The target is a YfiR family protein from Rhizobacter sp., or possibly one domain of it: MSVIARRWTRLLALLAALGAAPAWAVDPQELKAAIVFNLLLFVEWPADAVAGSTVSLVLCVSPSNALNAPLKALQGRPVRSQLLDVRELPAGASRAVCHAVYLDAADTARQAGAKLELAAMALVISDDVESPSPQSAIVLRHVGGRMGFDVNLEAARQARLQFSSKLLRLARRVNDR

The starting design is a 63-residue minibinder: MRYSREDFGDMTDEEFYREMFEEGYASVRNDPELARAYRSIKSDDPEEAFAKFFKFLKEYKFN

Co-folded model of the target and the binder:
């Protein structure tokens, strides 16, 4: 009897803990950050993409971008043989030195207006915007309550990025233009 | 190139999140506490699973 009572007590505690963590705790920006982090695992940069940065994989995001805080929470986490280094994308016109860049709508507008210039070999990941940058090799998409991404192979080719075949199978759409 | 165009891969949401999580696990397998947490994440909703993983990763403190 005591063993059965202890099992029910632990089961009730586990159920109570599950009931105390409501679904409203799912932050859409944290979900996007988790997806962005995992996407980095499928990409290989050319050896000369960012000179001297063999220890760090540099991901840039604007201070005002909603992903800034959740991505910075992943600072120092491993991405294969490198460590994630989350840096701020400059607010003004300047060339950023980043392996990857996450762009929101405001960043996209700054780039279109020539107020933001990105390195040619950067992996550009765009938020779900209507008219993403031509440099965006990956575009997050939220369709029918689902989060996915599209791939632009022309942008990846121009950046000399190698995408794993698994990334392409995971993509909602793969455009070759 | 042998990539299909629009509507590439009729992958279900479950298949998508399973594949994404498996690659993330491979990335952190040399950290036993993260690897155990990754494998213990359970949810019928794949997006909730990502959010739980992100929450754990953010809150986990390396010693």
């Amino acid at each position: 009897m005591s063993v059965i009572a202890r099992r029910w007590t632990r089961l009730l505690a586990l159920l109570a803990a599950l009931g105390a963590a409501p679904a409203w705790a799912v932050d859409p920006q944290e979900l996007k950050a988790a997806i962005v982090f995992n996407l980095l695992l499928f990409v290989e940069w050319p050896a000369d993409a960012v000179a001297g940065s063999t220890v760090s994989l540099v991901l840039c995001v604007s201070p005002s971008n909603a992903l800034n805080a959740p991505l910075k929470a992943l600072q120092g986490r491993p991405v294969r043989s490198q460590l994630l280094d989350v840096r701020e994308l400059p607010a003004g016109a300047s060339r950023a030195v980043c392996h990857a860049v996450y762009l929101d709508a405001a960043d996209t507008a700054r780039q279109a207006g020539a107020k933001l210039e990105l390195a040619a070999m950067a992996l550009v990941i765009s938020d779900d915007v209507e008219s993403p940058s031509p440099q965006s090799a990956i575009v997050l998409r939220h369709v029918g309550g689902r989060m996915g991404f599209d791939v632009n192979l022309e942008a990846a080719r121009q950046a000399r990025l190698q995408f794993s075949s698994k990334l392409l199978r995971l993509a909602r759409r793969v455009n070759d233009r | 190139m042998r990539y299909s165009r629009e509507d590439f891969g009729d992958m279900t949401d479950e298949e998508f999140y399973r594949e994404m999580f498996e690659e993330g696990y491979a990335s952190v397998r040399n950290d036993p506490e993260l690897a155990r947490a990754y494998r213990s994440i359970k949810s019928d909703d794949p997006e909730e699973a990502f959010a739980k993983f992100f929450k754990f990763l953010k809150e986990y403190k390396f010693n």

Every structure and every change in binding described here is computed, and none has been measured.

The binder rests mainly on its first and third helices. From the first, Phe16 and Met20 reach a largely nonpolar target patch around Leu39, Phe42, Phe149 and Leu170, while Glu19 and Glu23 pair with the target's Lys166. From the third, Phe50 and Phe54 lie along the target helix bearing Leu31, Ala34 and Ile35. Each variant is compared with the parent sequence, the best design up to that point.

What does F8E/F16L do, when the binder's loop residue Phe8 only grazes the target's Leu168, and Phe16 touches its Phe149 and Leu170? Computed binding stays about level, and neither swap is kept. Glu8 brushes the target's Arg169, while Leu16 retains Leu170 but loses Phe149, suggesting that the ring at 16 is not essential.

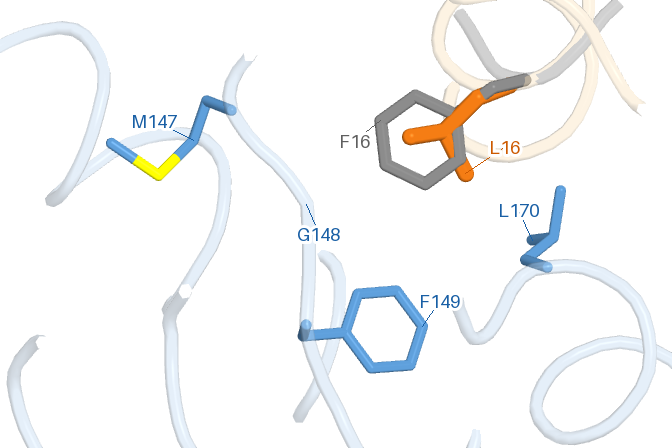
F16L near the target's Phe149 and Leu170, with the old side chain gray, the new one orange and target residues blue. Throughout, dashed lines are the polar contacts of just the one model drawn; the text follows the consensus of the predictions, so the two can differ.

How about A51I, in the third helix, where alanine touches only the target's Val26? This variant is predicted to bind far more tightly and becomes the parent sequence. Isoleucine reaches the target's Glu30 and Leu31 as well as Val26, so its branched, nonpolar side chain probably fills space that a methyl group left empty.

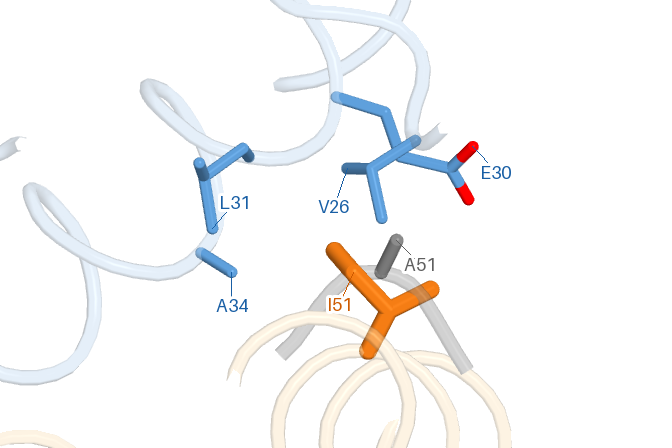
A51I with the target's Val26, Glu30, Leu31 and Ala34.

What follows from D13E/S27N/K55R? In the first helix, Asp13 forms a salt bridge with the target's Arg146 and Ser27 lies against its Leu41; in the third, Lys55 hardly reaches its Glu30. Computed binding goes up sharply, and all three swaps carry forward. Asn27 hydrogen-bonds to the target backbone at Pro78 and Arg80, and Arg55 forms a salt bridge with Glu30. Glu13 loses its bridge but stays against Arg146, which the binder's Phe8 and Thr12 now engage too. The new polar links plausibly help, though the credit cannot be divided.

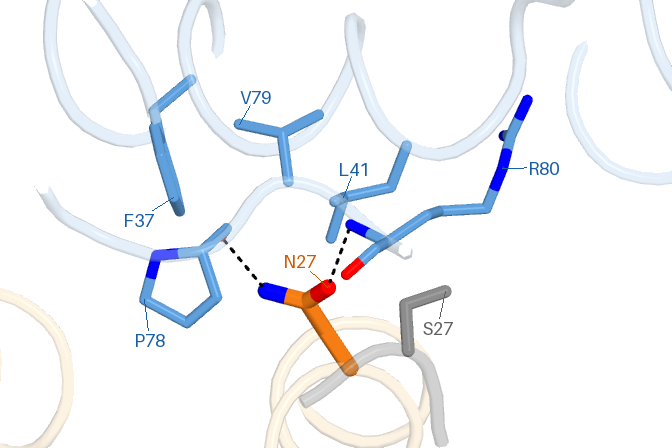
S27N with the target's Leu41, Pro78 and Arg80.

Do the loop swaps M11V/F62P matter? Met11 touches the target's Leu170 and bonds through its backbone to Arg146, while Phe62 rests on the target's Arg77 and Pro78. The variant comes out ahead in the prediction, and both swaps join the parent sequence. Val11 preserves methionine's contacts, Pro62 has no lasting ones, and the binder's Glu19 gains a salt bridge to Arg169. Stiffer loops might help, but the contacts offer no clear explanation.

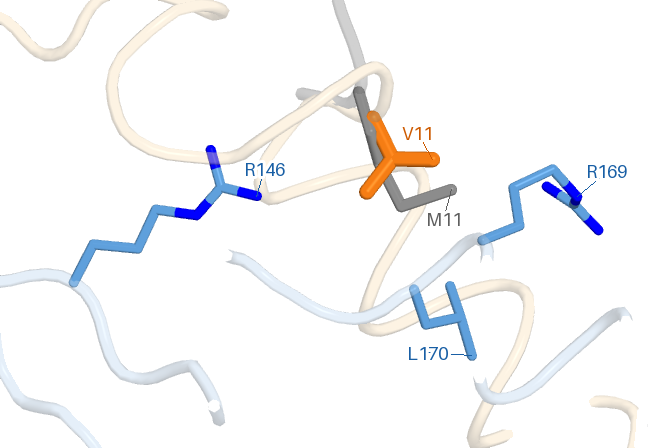
M11V with the target's Arg146, Arg169 and Leu170.

What about R2K/N63R, at the binder's two ends, where neither residue holds on to the target? The prediction barely moves, so the parent sequence stands. The new side chains find no steady partner either, which likely accounts for the result.

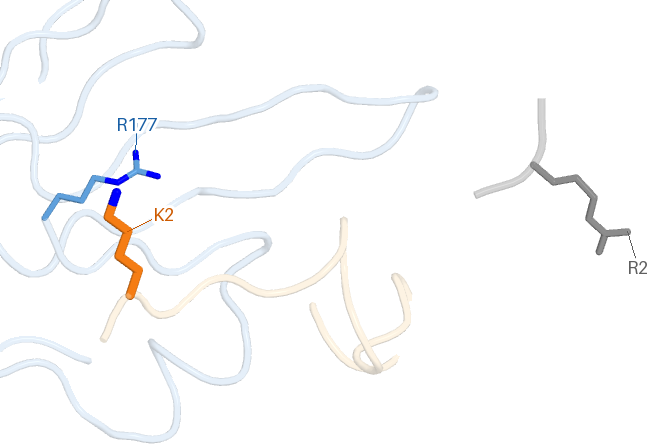
R2K and the target's Arg177, with the old binder laid onto the new pose.

How does T12S/G24A/N63R fare? Thr12 bonds through its loop backbone to the target's Arg146, Gly24 in the first helix skims its Asn38 and Leu41, and Asn63 is free. It scores about level and is set aside. Serine makes the same bond, alanine still only skims the surface, and Arg63 stays unengaged.

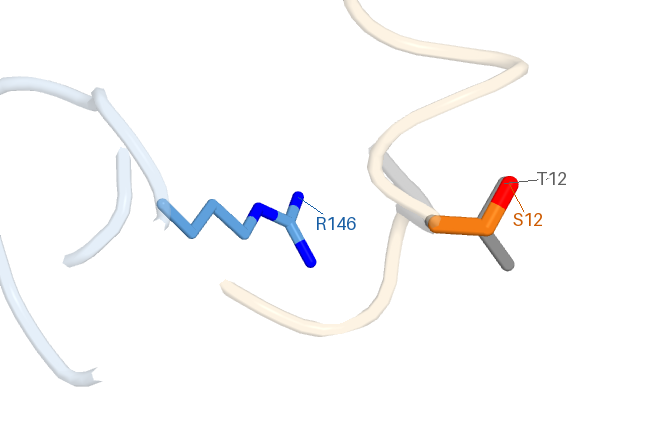
T12S beside the target's Arg146.

And G24A/S40K/F56V, which combines that lightly touching glycine with second- and third-helix positions that have no steady target contact? Predicted binding is much the same, and nothing is kept. Ala24 remains marginal, while Lys40 and Val56 stay off the interface, apparently leaving them little to contribute.

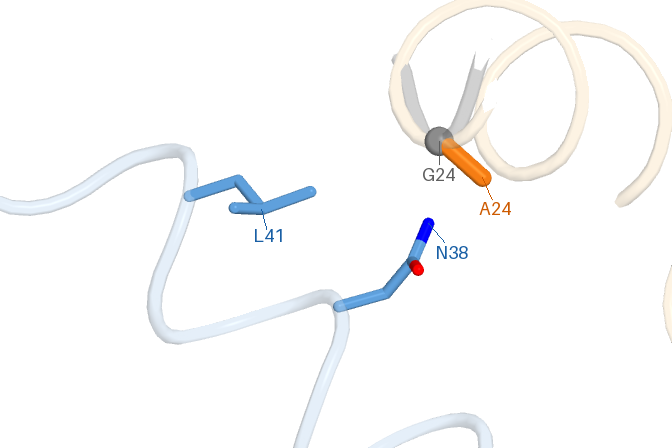
G24A near the target's Asn38 and Leu41.

What happens with F8Q/F50R/K58H? Phe8 now lies against the target's Val143, Arg146 and Arg172, and Phe50 covers its Leu31, Ala34, Ile35 and Asn38. Lys58, in the third helix, pairs with the target's Glu30 and touches Pro70, Ala73 and Leu74. Computed binding goes down steeply, and the variant is dropped. Gln8 lets go, Arg50 keeps only Leu31, and His58 touches Glu30 without a salt bridge. A charge on a nonpolar patch is probably costly, but any of these losses could contribute.

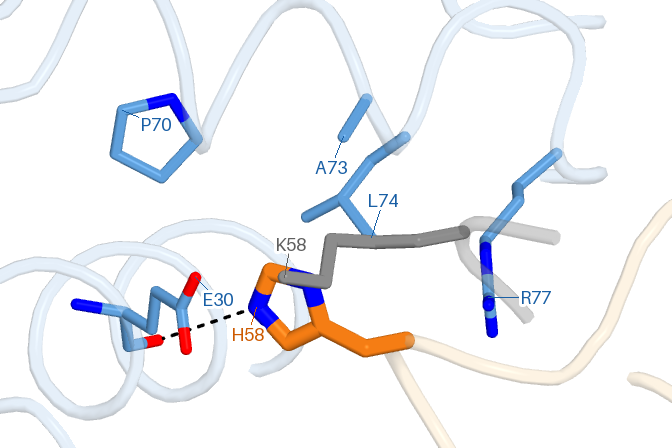
K58H with the target's Glu30, Pro70, Ala73, Leu74 and Arg77.

What of N27V, where asparagine touches the target's Leu41 and bonds to its backbone at Pro78 and Arg80? The variant is predicted to bind far more weakly, so Asn27 stays. Valine touches Leu41 and Pro78, but its side chain cannot hydrogen-bond. This lone swap suggests that the site needs an amide able to reach the backbone, which the original serine also left unbonded.

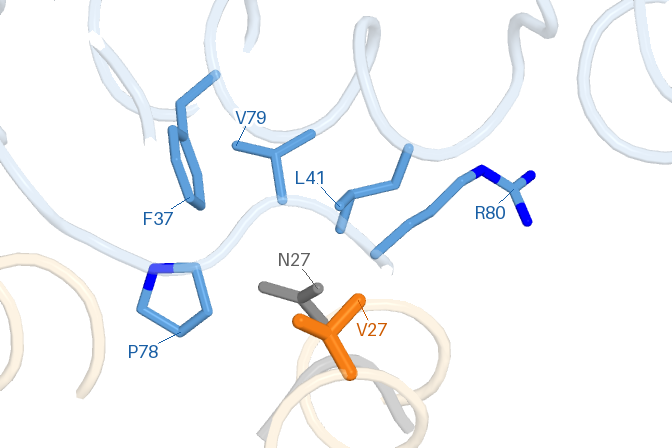
N27V with the target's Leu41, Pro78 and Arg80.

Does V11I/E59S/Y60F shift anything? Val11 sits on the target's Leu170, Glu59 in the third helix grazes its Arg77, and Tyr60, just beyond, leans on Arg77 and makes a backbone bond to it. There is no real change by the score, and the parent sequence remains. Ile11 matches valine's contacts, Ser59 stays peripheral, and Phe60 keeps the backbone bond, which may matter more than the side-chain packing it loses.

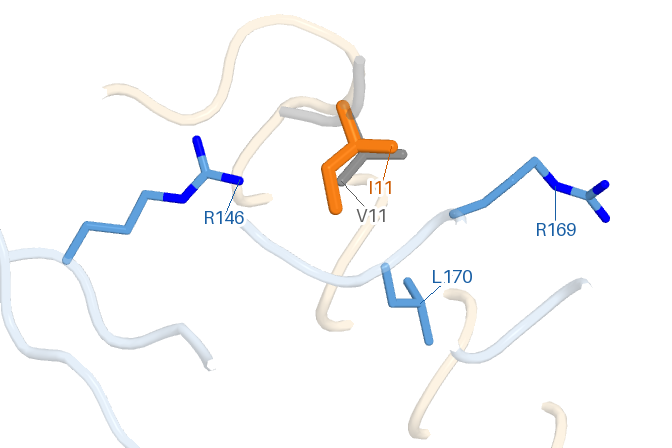
V11I with the target's Arg146, Arg169 and Leu170.

Where does F50Y/F54L lead? Phe50 spans the target from Leu31 to Asn38, and Phe54 contacts its Glu30, Ala33, Ala34 and Leu74. The pair falls far behind in the prediction and is discarded. Tyr50 gains a hydrogen bond to the backbone of Ala34 but loses Ile35, while Leu54 holds only Ala34. Poorer nonpolar packing is the likely cause, though neither swap is tested alone.

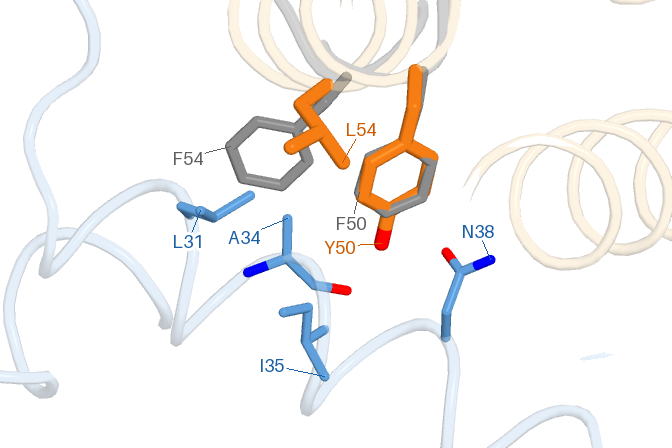
F50Y/F54L near the target's Leu31, Ala34, Ile35 and Asn38, with the old binder laid onto the new pose.

What do T12S/N63R do by themselves, given Thr12's backbone bond to the target's Arg146 and Asn63's lack of a partner? Computed binding holds steady, and neither is adopted. Ser12 keeps the bond and Arg63 remains free, so threonine's methyl group seems dispensable.

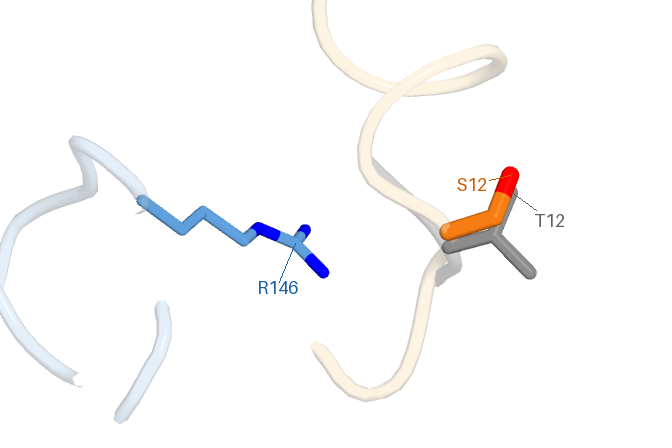
T12S and the target's Arg146.

How does F50W go, replacing the ring that lies on the target's Leu31, Ala34, Ile35 and Asn38? It is inferior by the score, and phenylalanine stays. Tryptophan keeps those neighbours and adds a hydrogen bond to Asn38. However, the binder's Thr12, Tyr17 and Met20 lose contacts with Arg146, Leu31 and Leu39, respectively. The bulkier ring may disturb how the first helix sits.

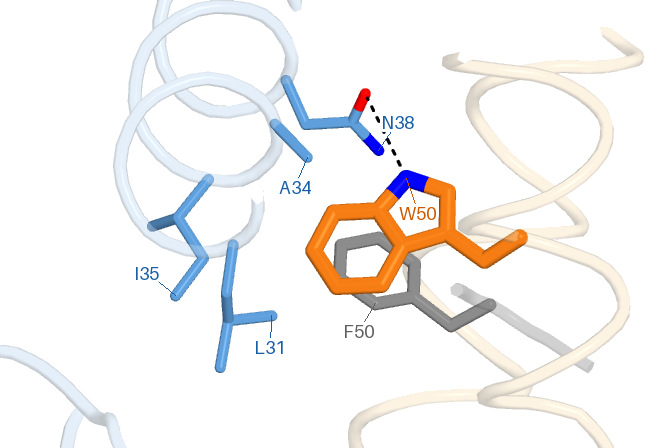
F50W with the target's Leu31, Ala34, Ile35 and Asn38.

What is the effect of E23N/E59Y? Glu23 lies across the target's Leu41 and Phe42 and pairs with its Lys166, whereas Glu59 scarcely meets its Arg77. The variant scores below the parent sequence and is not kept. Asn23 retains only Phe42, Tyr59 stays marginal, and the binder's Lys61 comes near the like-charged Arg77. Removing acids beside a positively charged surface probably hurts.

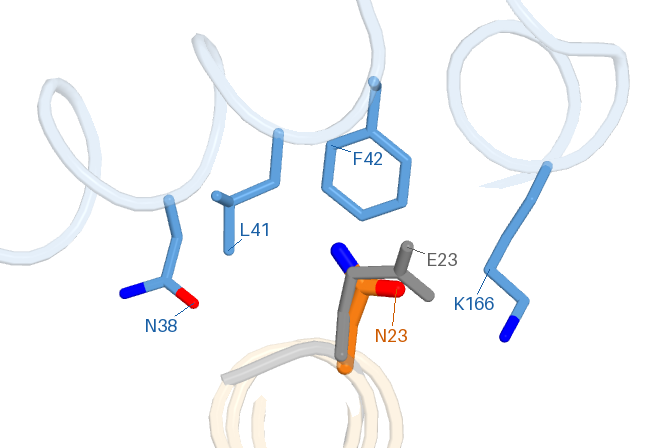
E23N with the target's Leu41, Phe42 and Lys166.

And E23Y/L34R, which changes that same partner of Lys166 along with the binder's second-helix Leu34, resting on the target's Pro78? Predicted binding is much weaker, and the variant is left behind. Tyr23 touches Phe42 and Lys166 without a salt bridge, and Arg34 nearly leaves Pro78. Both replacements of Glu23 point to a role for its charge, although each comes with another swap.

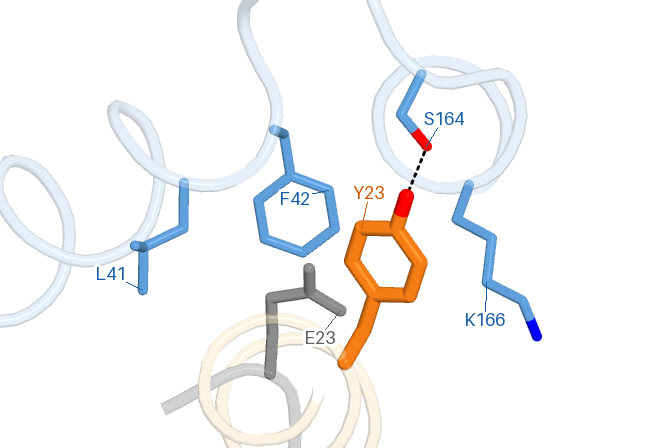
E23Y with the target's Leu41, Phe42 and Lys166.

What comes of I51A/R55K, which restores two starting residues? Ile51 contacts the target's Glu30 and Leu31, while Arg55 lies on its Trp24, bonds to the backbone of Ala25 and pairs with Glu30. Computed binding goes down, so the parent sequence is retained. Ala51 touches only Val26 and Lys55 has no steady contact. Isoleucine's bulk and arginine's reach may both be missed, but only the swap at 51 has been tested alone.

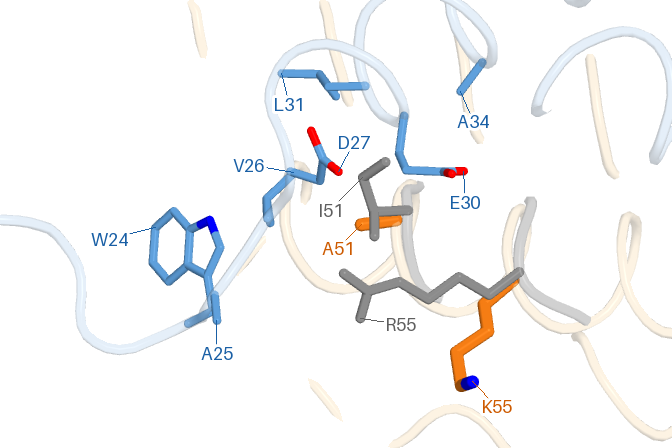
I51A/R55K with the target's Trp24, Ala25, Val26, Glu30 and Leu31.

The best design overall carries M11V/D13E/S27N/A51I/K55R/F62P. It has a confidently modelled interface and is predicted to bind far more tightly than the start.

Its sequence is: MRYSREDFGDVTEEEFYREMFEEGYANVRNDPELARAYRSIKSDDPEEAFIKFFRFLKEYKPN

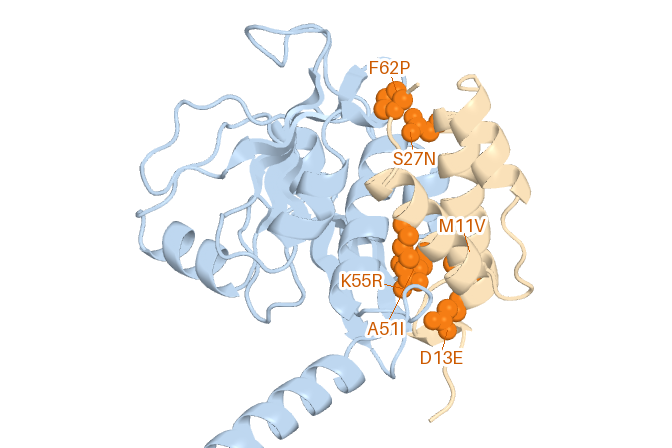
The final complex, with the target pale blue, the binder pale orange and side chains that differ from the start as orange spheres.

What does this target want from a binder? The predictions favor closely fitted nonpolar side chains along the target helix bearing Leu31 and Ala34: phenylalanine at binder positions 50 and 54, and isoleucine at 51. Around them, they favor asparagine at 27 for the target backbone at Pro78 and Arg80. With less direct evidence, they also favor glutamate at 23 for Lys166, leucine at 34 for Pro78, and Arg55 and Lys58 for Glu30. The binder's Met20 and Leu57 add packing but are never varied, while its termini and position 12 appear tolerant. The predictions argue against enlarging or charging position 50, shrinking 51 or 54, making 27 nonpolar, and giving up the salt bridges to Lys166 and Glu30.